# Minibinder variants against the phage gp6-like head-tail connector protein

Target sequence: MESKEFILAIVNGYCTLADVKASLRITDTIDDLLIENSIEAASRMIDQYCNRNFYSGSAGEVRYYTALDGFTCWIDDCQTITSLKTAATDPTIFDTTWTTADYQVLPNNRWANGQYYPITGVLATDNYMFPVWGDMALVEVTGTFGWPSVPSQIKFATIIQASRLFKRLESPLGVAGVSDIGIMRVGANMDGDVAQLCNPFRLLRTGA

Starting binder sequence: GLSPEDEEGAKKLARFLLRAQKFMVENYDDEDPDLEDFIENDPDYEDVRKLMEKLKKTGDPKFAAEVKQFFKSQ

This is the structural model for those sequences.
């Protein structure tokens, strides 16, 4: 079992500690813990707002889906598919392996907004059909889920939101005389300009 | 590693930061909730404030690393 001692990095954050420190013109390390906490909070706020994750998953992750019909199976954001399998009727036995000739990824053209978008679905070709048996998850996808890189707009939104959250955390946890600015109450909610940066990436429907 | 007292301090701070993070994330779309009030009413607030002050004065990287470790383990 791997040790939990890899904690010096922000887990699945959409910007770096250095990004926020540069934005706030901070040159020391005194507040690094608060800033890192704020980056993680902002990143998770953006996930909830967009209804998707922008970080990269681990290679070899396995996920199971119920196909929409014989031709279409929507999946979570996926960078690469290394294996596509189906089960006939027993959702514990995935004994039909599809080759890359047997399906086509969706969207067909994934470059948009200066960003390479993930796969969000698979289409069966004429050689194969997805099994559909009630609500059973008979499609097994193995691969690397998530995004290959965080979109620039998401990174910028995260820097803005994390900076504001840090200021909210710093005030009640700071030393005496720390706050010399009259603005002490910044909301914990996501700001409208942050939302505007995220809006092109919102997913109103999650993969099935 | 850290002394038993410093380990308990690191755990306390990590748990506090996690509670604050969850509050911020859970309220992203609500009316502007008072984060300061949430923090200041936390039962560990005074202890955490003192721990943060100590960390800021000493700059102890081992303590900060231990806090991050416990935070991530939650």
């Amino acid at each position: 079992m791997e040790s939990k001692e890899f904690i010096l990095a922000i887990v699945n954050g959409y910007c770096t500690l250095a990004d926020v420190k540069a934005s706030l013109r901070i040159t020391d390390t005194i507040d690094d813990l608060l800033i890192e906490n704020s980056i993680e909070a902002a990143s998770r706020m953006i996930d909830q707002y967009c209804n998707r994750n922008f970080y990269s998953g681990s290679a070899g992750e396995v996920r199971y889906y119920t196909a929409l019909d014989g031709f279409t199976c929507w999946i979570d954001d996926c960078q690469t598919i290394t294996s596509l399998k189906t089960a006939a009727t027993d959702p514990t036995i995935f004994d039909t392996t599809w080759t890359t000739a047997d399906y086509q990824v969706l969207p067909n053209n994934r470059w948009a907004n200066g960003q390479y978008y993930p796969i969000t679905g698979v289409l069966a070709t004429d050689n194969y059909m997805f099994p559909v048996w009630g609500d059973m998850a008979l499609v097994e996808v193995t691969g690397t889920f998530g995004w290959p890189s965080v979109p620039s707009q998401i990174k910028f939104a995260t820097i803005i939101q994390a900076s504001r959250l840090f200021k909210r955390l710093e005030s009640p946890l700071g030393v005496a005389g720390v706050s010399d600015i009259g603005i002490m109450r910044v909301g914990a909610n996501m700001d409208g300009d942050v939302a505007q940066l995220c809006n092109p990436f919102r997913l109103l429907r999650t993969g099935a | 590693g850290l002394s038993p007292e410093d380990e308990e301090g690191a755990k306390k701070l990590a748990r506090f930061l996690l509670r604050a993070q969850k509050f911020m994330v859970e309220n992203y779309d609500d009316e502007d909730p008072d984060l300061e009030d949430f923090i200041e009413n936390d039962p560990d607030y005074e202890d955490v404030r003192k721990l943060m002050e100590k960390l800021k004065k000493t700059g102890d990287p081992k303590f900060a690393a231990e806090v991050k470790q416990f935070f991530k383990s939650q």

However reasonable they look, all structures and binding effects here are computed rather than measured.

## Step 1

The starting binder is mutated from V to S at position 25 and from Y to L at position 45. V25 rests against target A41, R44 and Q48, while Y45 lies on target P172 and hydrogen-bonds to its backbone.

The predicted effect is negative, so the start remains the current lead. Both smaller side chains only graze the target. Binder R49 takes over the hydrogen bond to target P172, which apparently cannot make up for the looser fit.

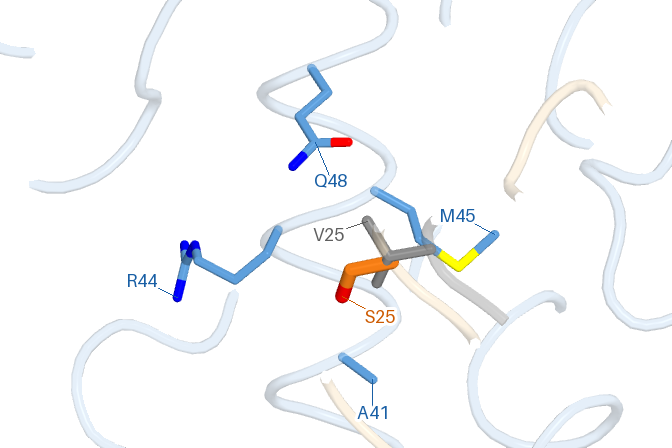
V to S at position 25, with the old side chain gray, the new one orange, and target A41, R44, M45 and Q48 blue. Only one of the repeated predictions is pictured each time, with dashes for its possible hydrogen bonds; the text follows the consensus of the predictions, so the two can differ.

## Step 2

The mutations are P to F at position 33 and E to Q at position 53. Binder P33, in the loop after helix 1, contacts target A188, while E53 in helix 3 has no lasting contact.

This variant comes out ahead in the prediction and becomes the current lead. The binder shifts, F33 settles against target R168 and N189, and helix 1 gains contacts with target F6 and L8. Q53 hardly reaches the target, so the broad aromatic ring is a plausible contributor, though neither mutation is tested alone.

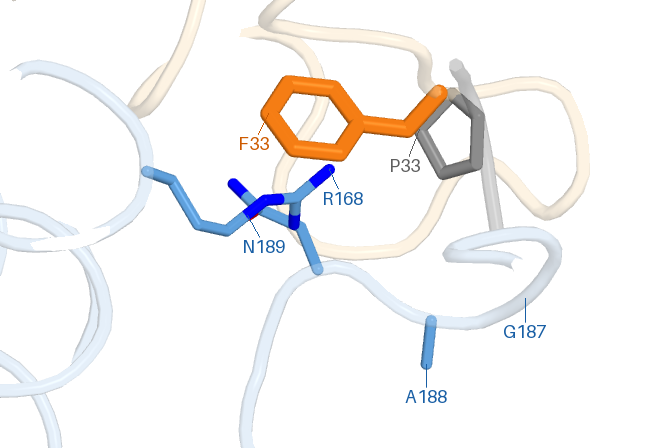
P to F at position 33, beside target R168, G187, A188 and N189.

## Step 3

Next come I to F at position 39, in helix 2, and K to W at position 56, in helix 3. I39 sits against target L169 and P172. K56 touches target I30 and forms a salt bridge with target D31.

The pair is expected to hurt badly and is dropped. The binder can no longer be placed reliably, so its new contacts are unknown. Either bulky ring might crowd the interface.

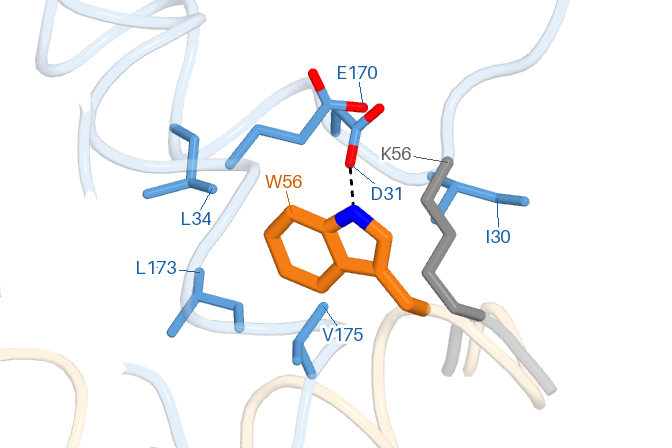
K to W at position 56, near target I30, D31, E170 and V175.

## Step 4

This step combines I to E at position 39 with K to Y at position 68. I39 contacts target L169 and P172. K68, in helix 4, lies against target L33 and makes salt bridges with target D32 and E36.

The prediction puts the variant far behind the current lead, with no dependable binding arrangement. Possible causes are a charge placed against a nonpolar patch and the removal of lysine from its acidic partners.

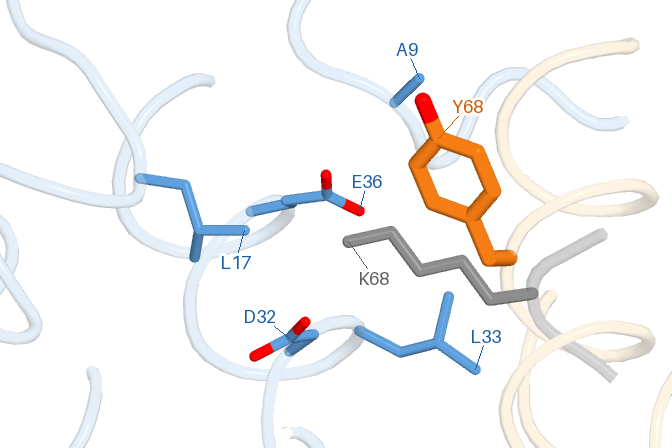
K to Y at position 68, with the variant laid onto the earlier design's pose near target D32, L33 and E36.

## Step 5

The binder takes V to H at position 25 and Y to V at position 45. V25, in helix 1, meets target A41, R44 and Q48. Y45, in helix 3, covers target P172 and L173 and hydrogen-bonds to the proline's backbone.

These mutations are expected to hurt and are not kept. H25 contacts target F6 instead, and V45 only brushes target L173. As in step 1, the original side chains seem to fit better, although the two positions cannot be judged separately.

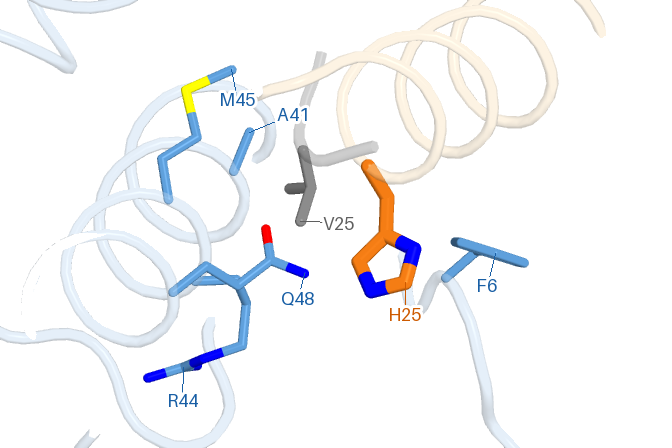
V to H at position 25, with target F6, A41, R44 and Q48.

## Step 6

The mutations are F to L at position 16, in helix 1, and V to A at position 48, in helix 3. F16 presses against target L173, which binder V48 only grazes.

The predicted effect is strongly positive, and both join the current lead. L16 still contacts target L173, while A48 has no stable partner. Farther away, binder D30 and E31 gain backbone-to-backbone hydrogen bonds with target N189 and A188, respectively, and binder F33 bonds through its backbone to target R168. Less bulk around target L173 may let the binder seat its loop better.

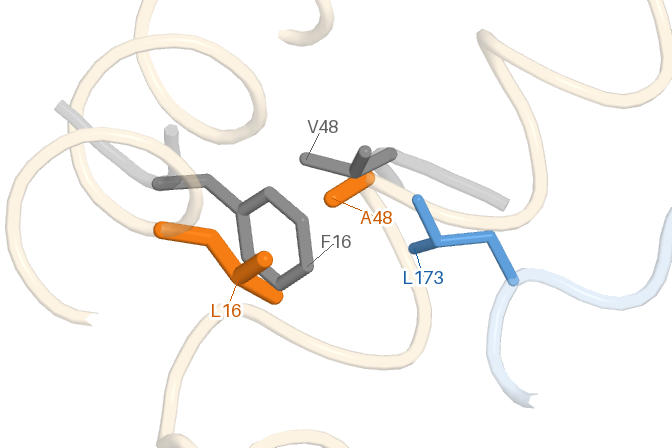
F to L at position 16 and V to A at position 48, around target L173.

## Step 7

Here L to F at position 18 accompanies D to G at position 60. L18, in helix 1, contacts target L8, and the binder's loop residue D60 skims target I30.

The variant comes out behind in the prediction and is set aside. F18 meets target I7 instead, G60 makes no lasting contact, and binder A14 picks up target F6 and L8. Helix 4 loses contacts with target I30, L33 and E36, which may outweigh those gains.

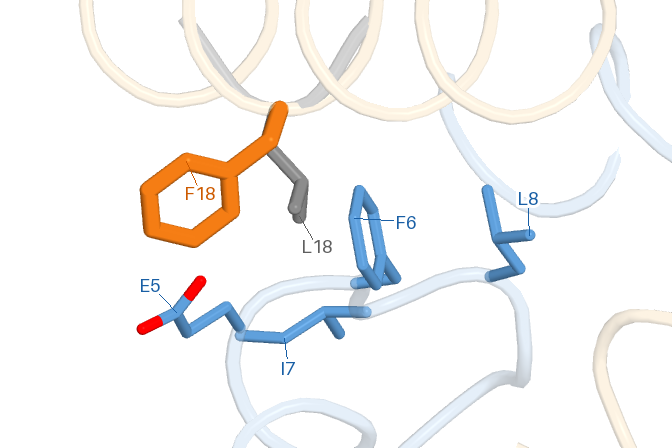
L to F at position 18, beside target F6, I7 and L8.

## Step 8

This step pairs N to F at position 27 with A to Y at position 64. N27, at the end of helix 1, makes a backbone hydrogen bond to target N189. A64, in helix 4, touches target I30.

A large negative effect is predicted, and the current lead stands. F27 scarcely reaches target N189, Y64 lies on target L33, and binder M24, D30 and E31 lose their hydrogen bonds to target A188 and N189. Added bulk at either site could push the binder out of alignment.

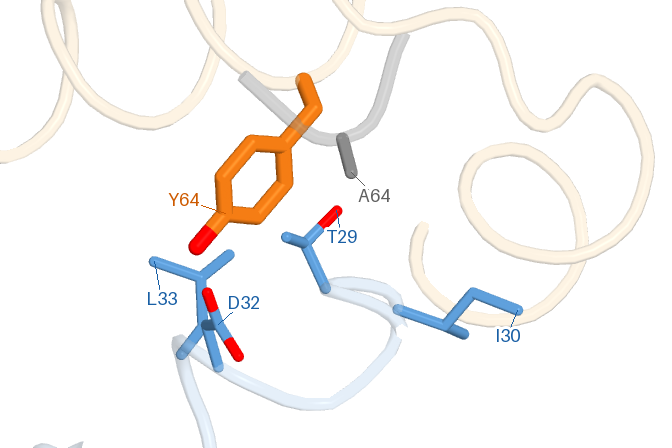
A to Y at position 64, near target T29, I30, D32 and L33.

## Step 9

Both mutations fall in the binder's loop: Y to F at position 28 and F to A at position 33. Y28 nestles against target M45, Q48 and Y49. F33 contacts target N189, and its backbone bonds to target R168 and G187.

The pair is expected to hurt greatly and is discarded. F28 keeps the old contacts and adds target M190, but A33 barely meets the target, and binder M24, N27 and D30 lose their bonds to target N189. The ring at position 33 may brace the loop, though the missing hydroxyl at 28 could also matter.

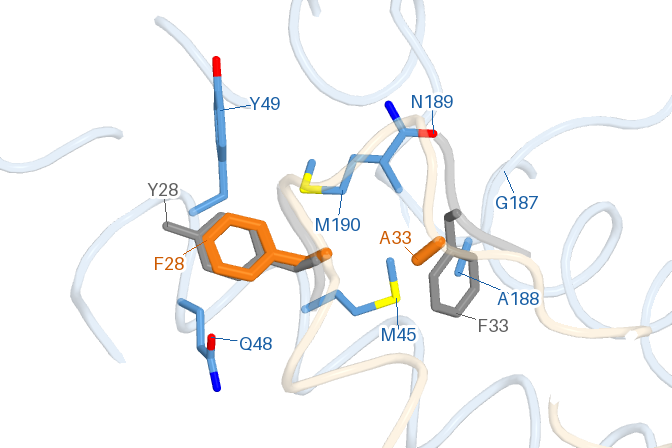
Y to F at position 28 and F to A at position 33, with target M45, Q48, Y49 and G187 through M190.

## Step 10

The mutations are D to I at position 34, in the loop, and R to V at position 49, in helix 3. D34 touches target V186, and R49 touches target L173.

In the prediction, the variant falls behind the current lead. Both contacts survive, and binder I34 and D37 also engage target R185. However, backbone hydrogen bonds to target N189 disappear, suggesting that the new contacts are worth less than the lost ones.

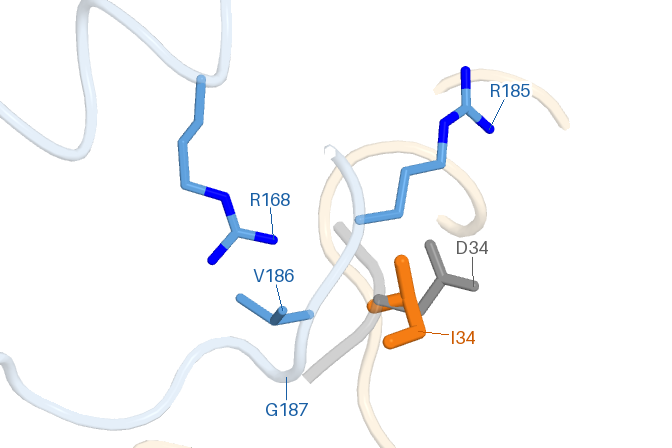
D to I at position 34, beside target R168, R185, V186 and G187.

## Step 11

Next are D to S at position 32 and K to F at position 56. Binder D32, in the loop, grazes target V186 and G187. K56 lies along target I30 and V175 and forms salt bridges with target D31 and E170.

The predicted effect is strongly negative, so neither is kept. S32 has no steady contact, F56 only brushes target I30 and A176, and backbone bonds to target A188 and N189 are lost. Both the missing salt bridges and a disturbed loop may contribute.

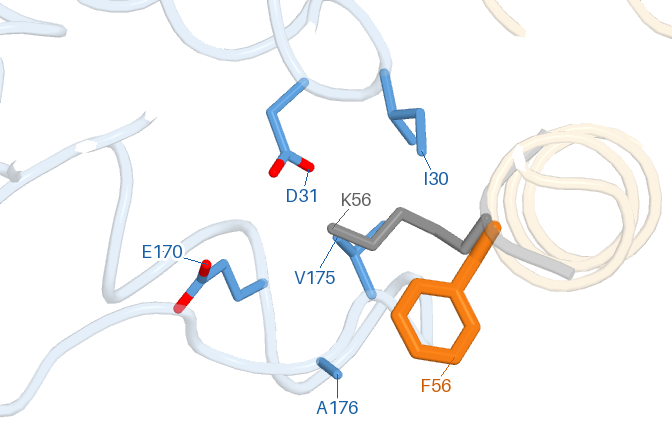
K to F at position 56, with target I30, D31, E170, V175 and A176.

## Step 12

The binder takes Y to K at position 28 and E to S at position 36. Y28 contacts target M45, Q48 and Y49, while binder E36, in helix 2, rests on target P172.

This variant is predicted to come out far behind the current lead. Both new residues keep those partners, and K28 adds a backbone bond with target M190, so the local contacts do not explain the result. The loss of hydrogen bonds to target N189 may.

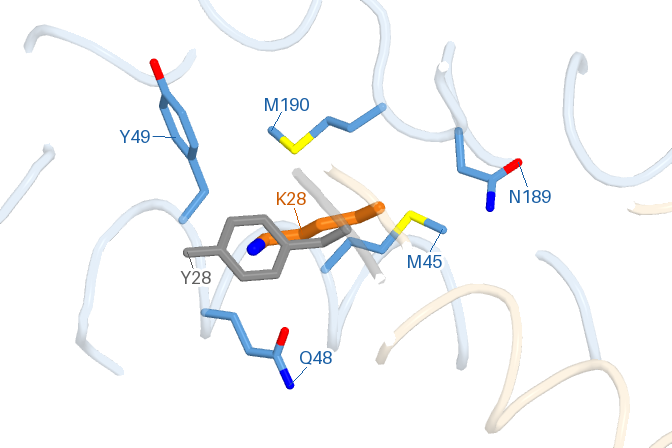
Y to K at position 28, near target M45, Q48, Y49, N189 and M190.

## Step 13

This step makes F to G at position 33 and K to R at position 56. F33 engages target R168, G187 and N189, while K56 contacts target I30, D31, E170 and V175.

The mutations are expected to hurt substantially and are dropped. R56 preserves the salt bridges but not the nonpolar contacts. G33 makes only glancing contact, and backbone bonds to target N189 vanish. As in step 9, removing the ring may unsettle the loop.

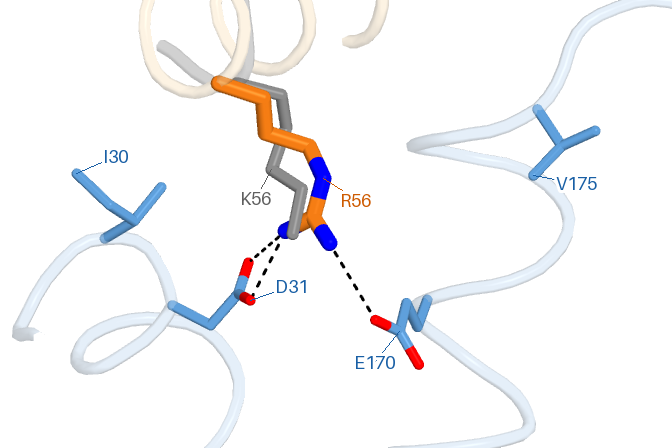
K to R at position 56, among target I30, D31, E170 and V175.

## Step 14

The mutations are K to R at position 22 and K to G at position 56. K22, in helix 1, has no regular target partner. K56 pairs with target D31 and E170 and lies against target I30 and V175.

The predicted effect is negative, leaving the current lead unchanged. R22 also makes no stable contact, G56 hardly touches the target, and binder A64 loses target I30. Removing the side chain at 56 seems the likelier cause.

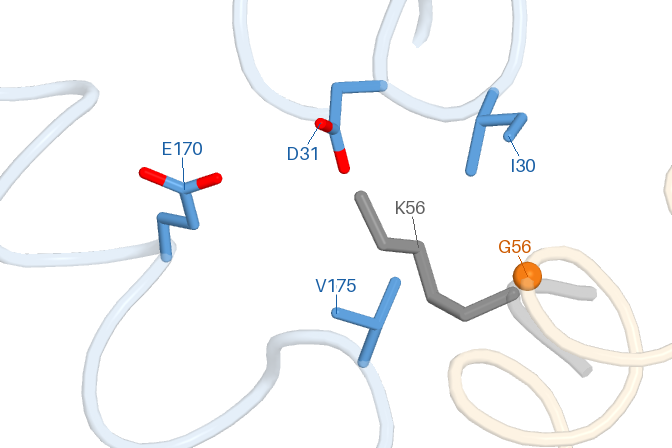
K to G at position 56, with target I30, D31, E170 and V175.

## Step 15

Here L to I at position 18 joins K to Y at position 56. L18 contacts target L8, and K56 contacts target I30, D31, E170 and V175.

The prediction is essentially neutral, and the current lead stays. I18 keeps target L8. Y56 fits against target I30, D31 and V175 and hydrogen-bonds to that aspartate. Close packing plus a hydroxyl, which phenylalanine lacks, may compensate for the lost salt bridges.

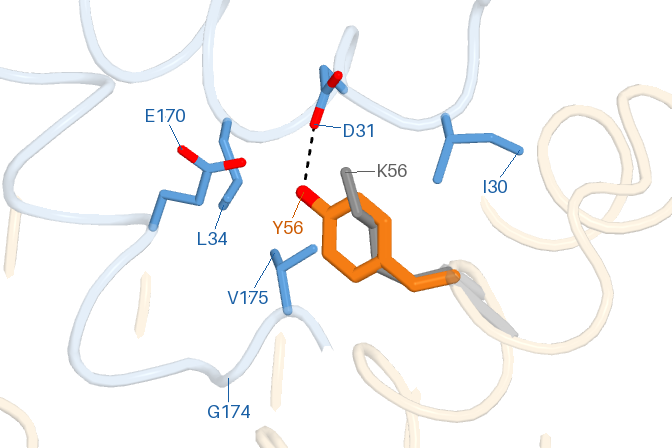
K to Y at position 56, near target I30, D31, E170 and V175.

## The best design

The best design comes out far ahead of the start in the prediction. It carries P to F at position 33 and E to Q at position 53 from step 2, plus F to L at position 16 and V to A at position 48 from step 6.

Final binder sequence: GLSPEDEEGAKKLARLLLRAQKFMVENYDDEDFDLEDFIENDPDYEDARKLMQKLKKTGDPKFAAEVKQFFKSQ

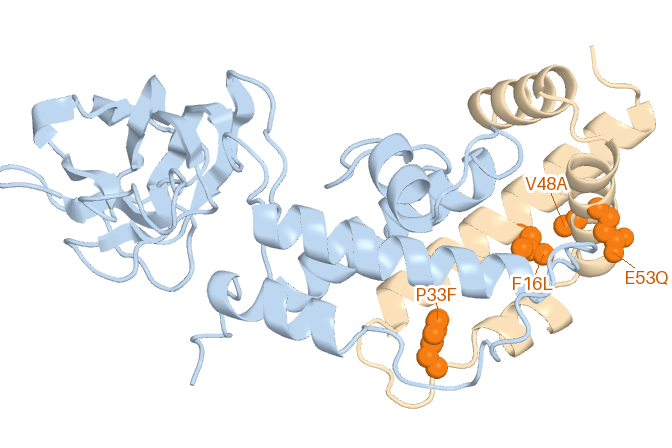
The final complex, with the target pale blue, the binder pale orange, and side chains that differ from the start as orange spheres.

## What the target wants from a binder

The predictions favor a binder whose backbone, between positions 24 and 33, hydrogen-bonds to target G187 through N189. Every variant that loses some of these bonds falls behind. Binder Y28 and F33 appear to support this arrangement, although paired mutations leave individual roles uncertain.

They also favor snug, largely nonpolar packing: binder M24 and V25 around target A41, and binder L35, I39 and Y45 across target L169, P172 and L173. Near target L173, the smaller binder pair L16 and A48 is preferred.

Binder position 56 seems to need both packing against target I30 and V175 and a polar group for target D31, which lysine or tyrosine supplies. Binder K68 similarly suits target L33 and E36.

The predictions argue against shrinking binder positions 25, 33 or 45, placing a charge or ring at 39, and adding bulky rings at 18, 27 or 64.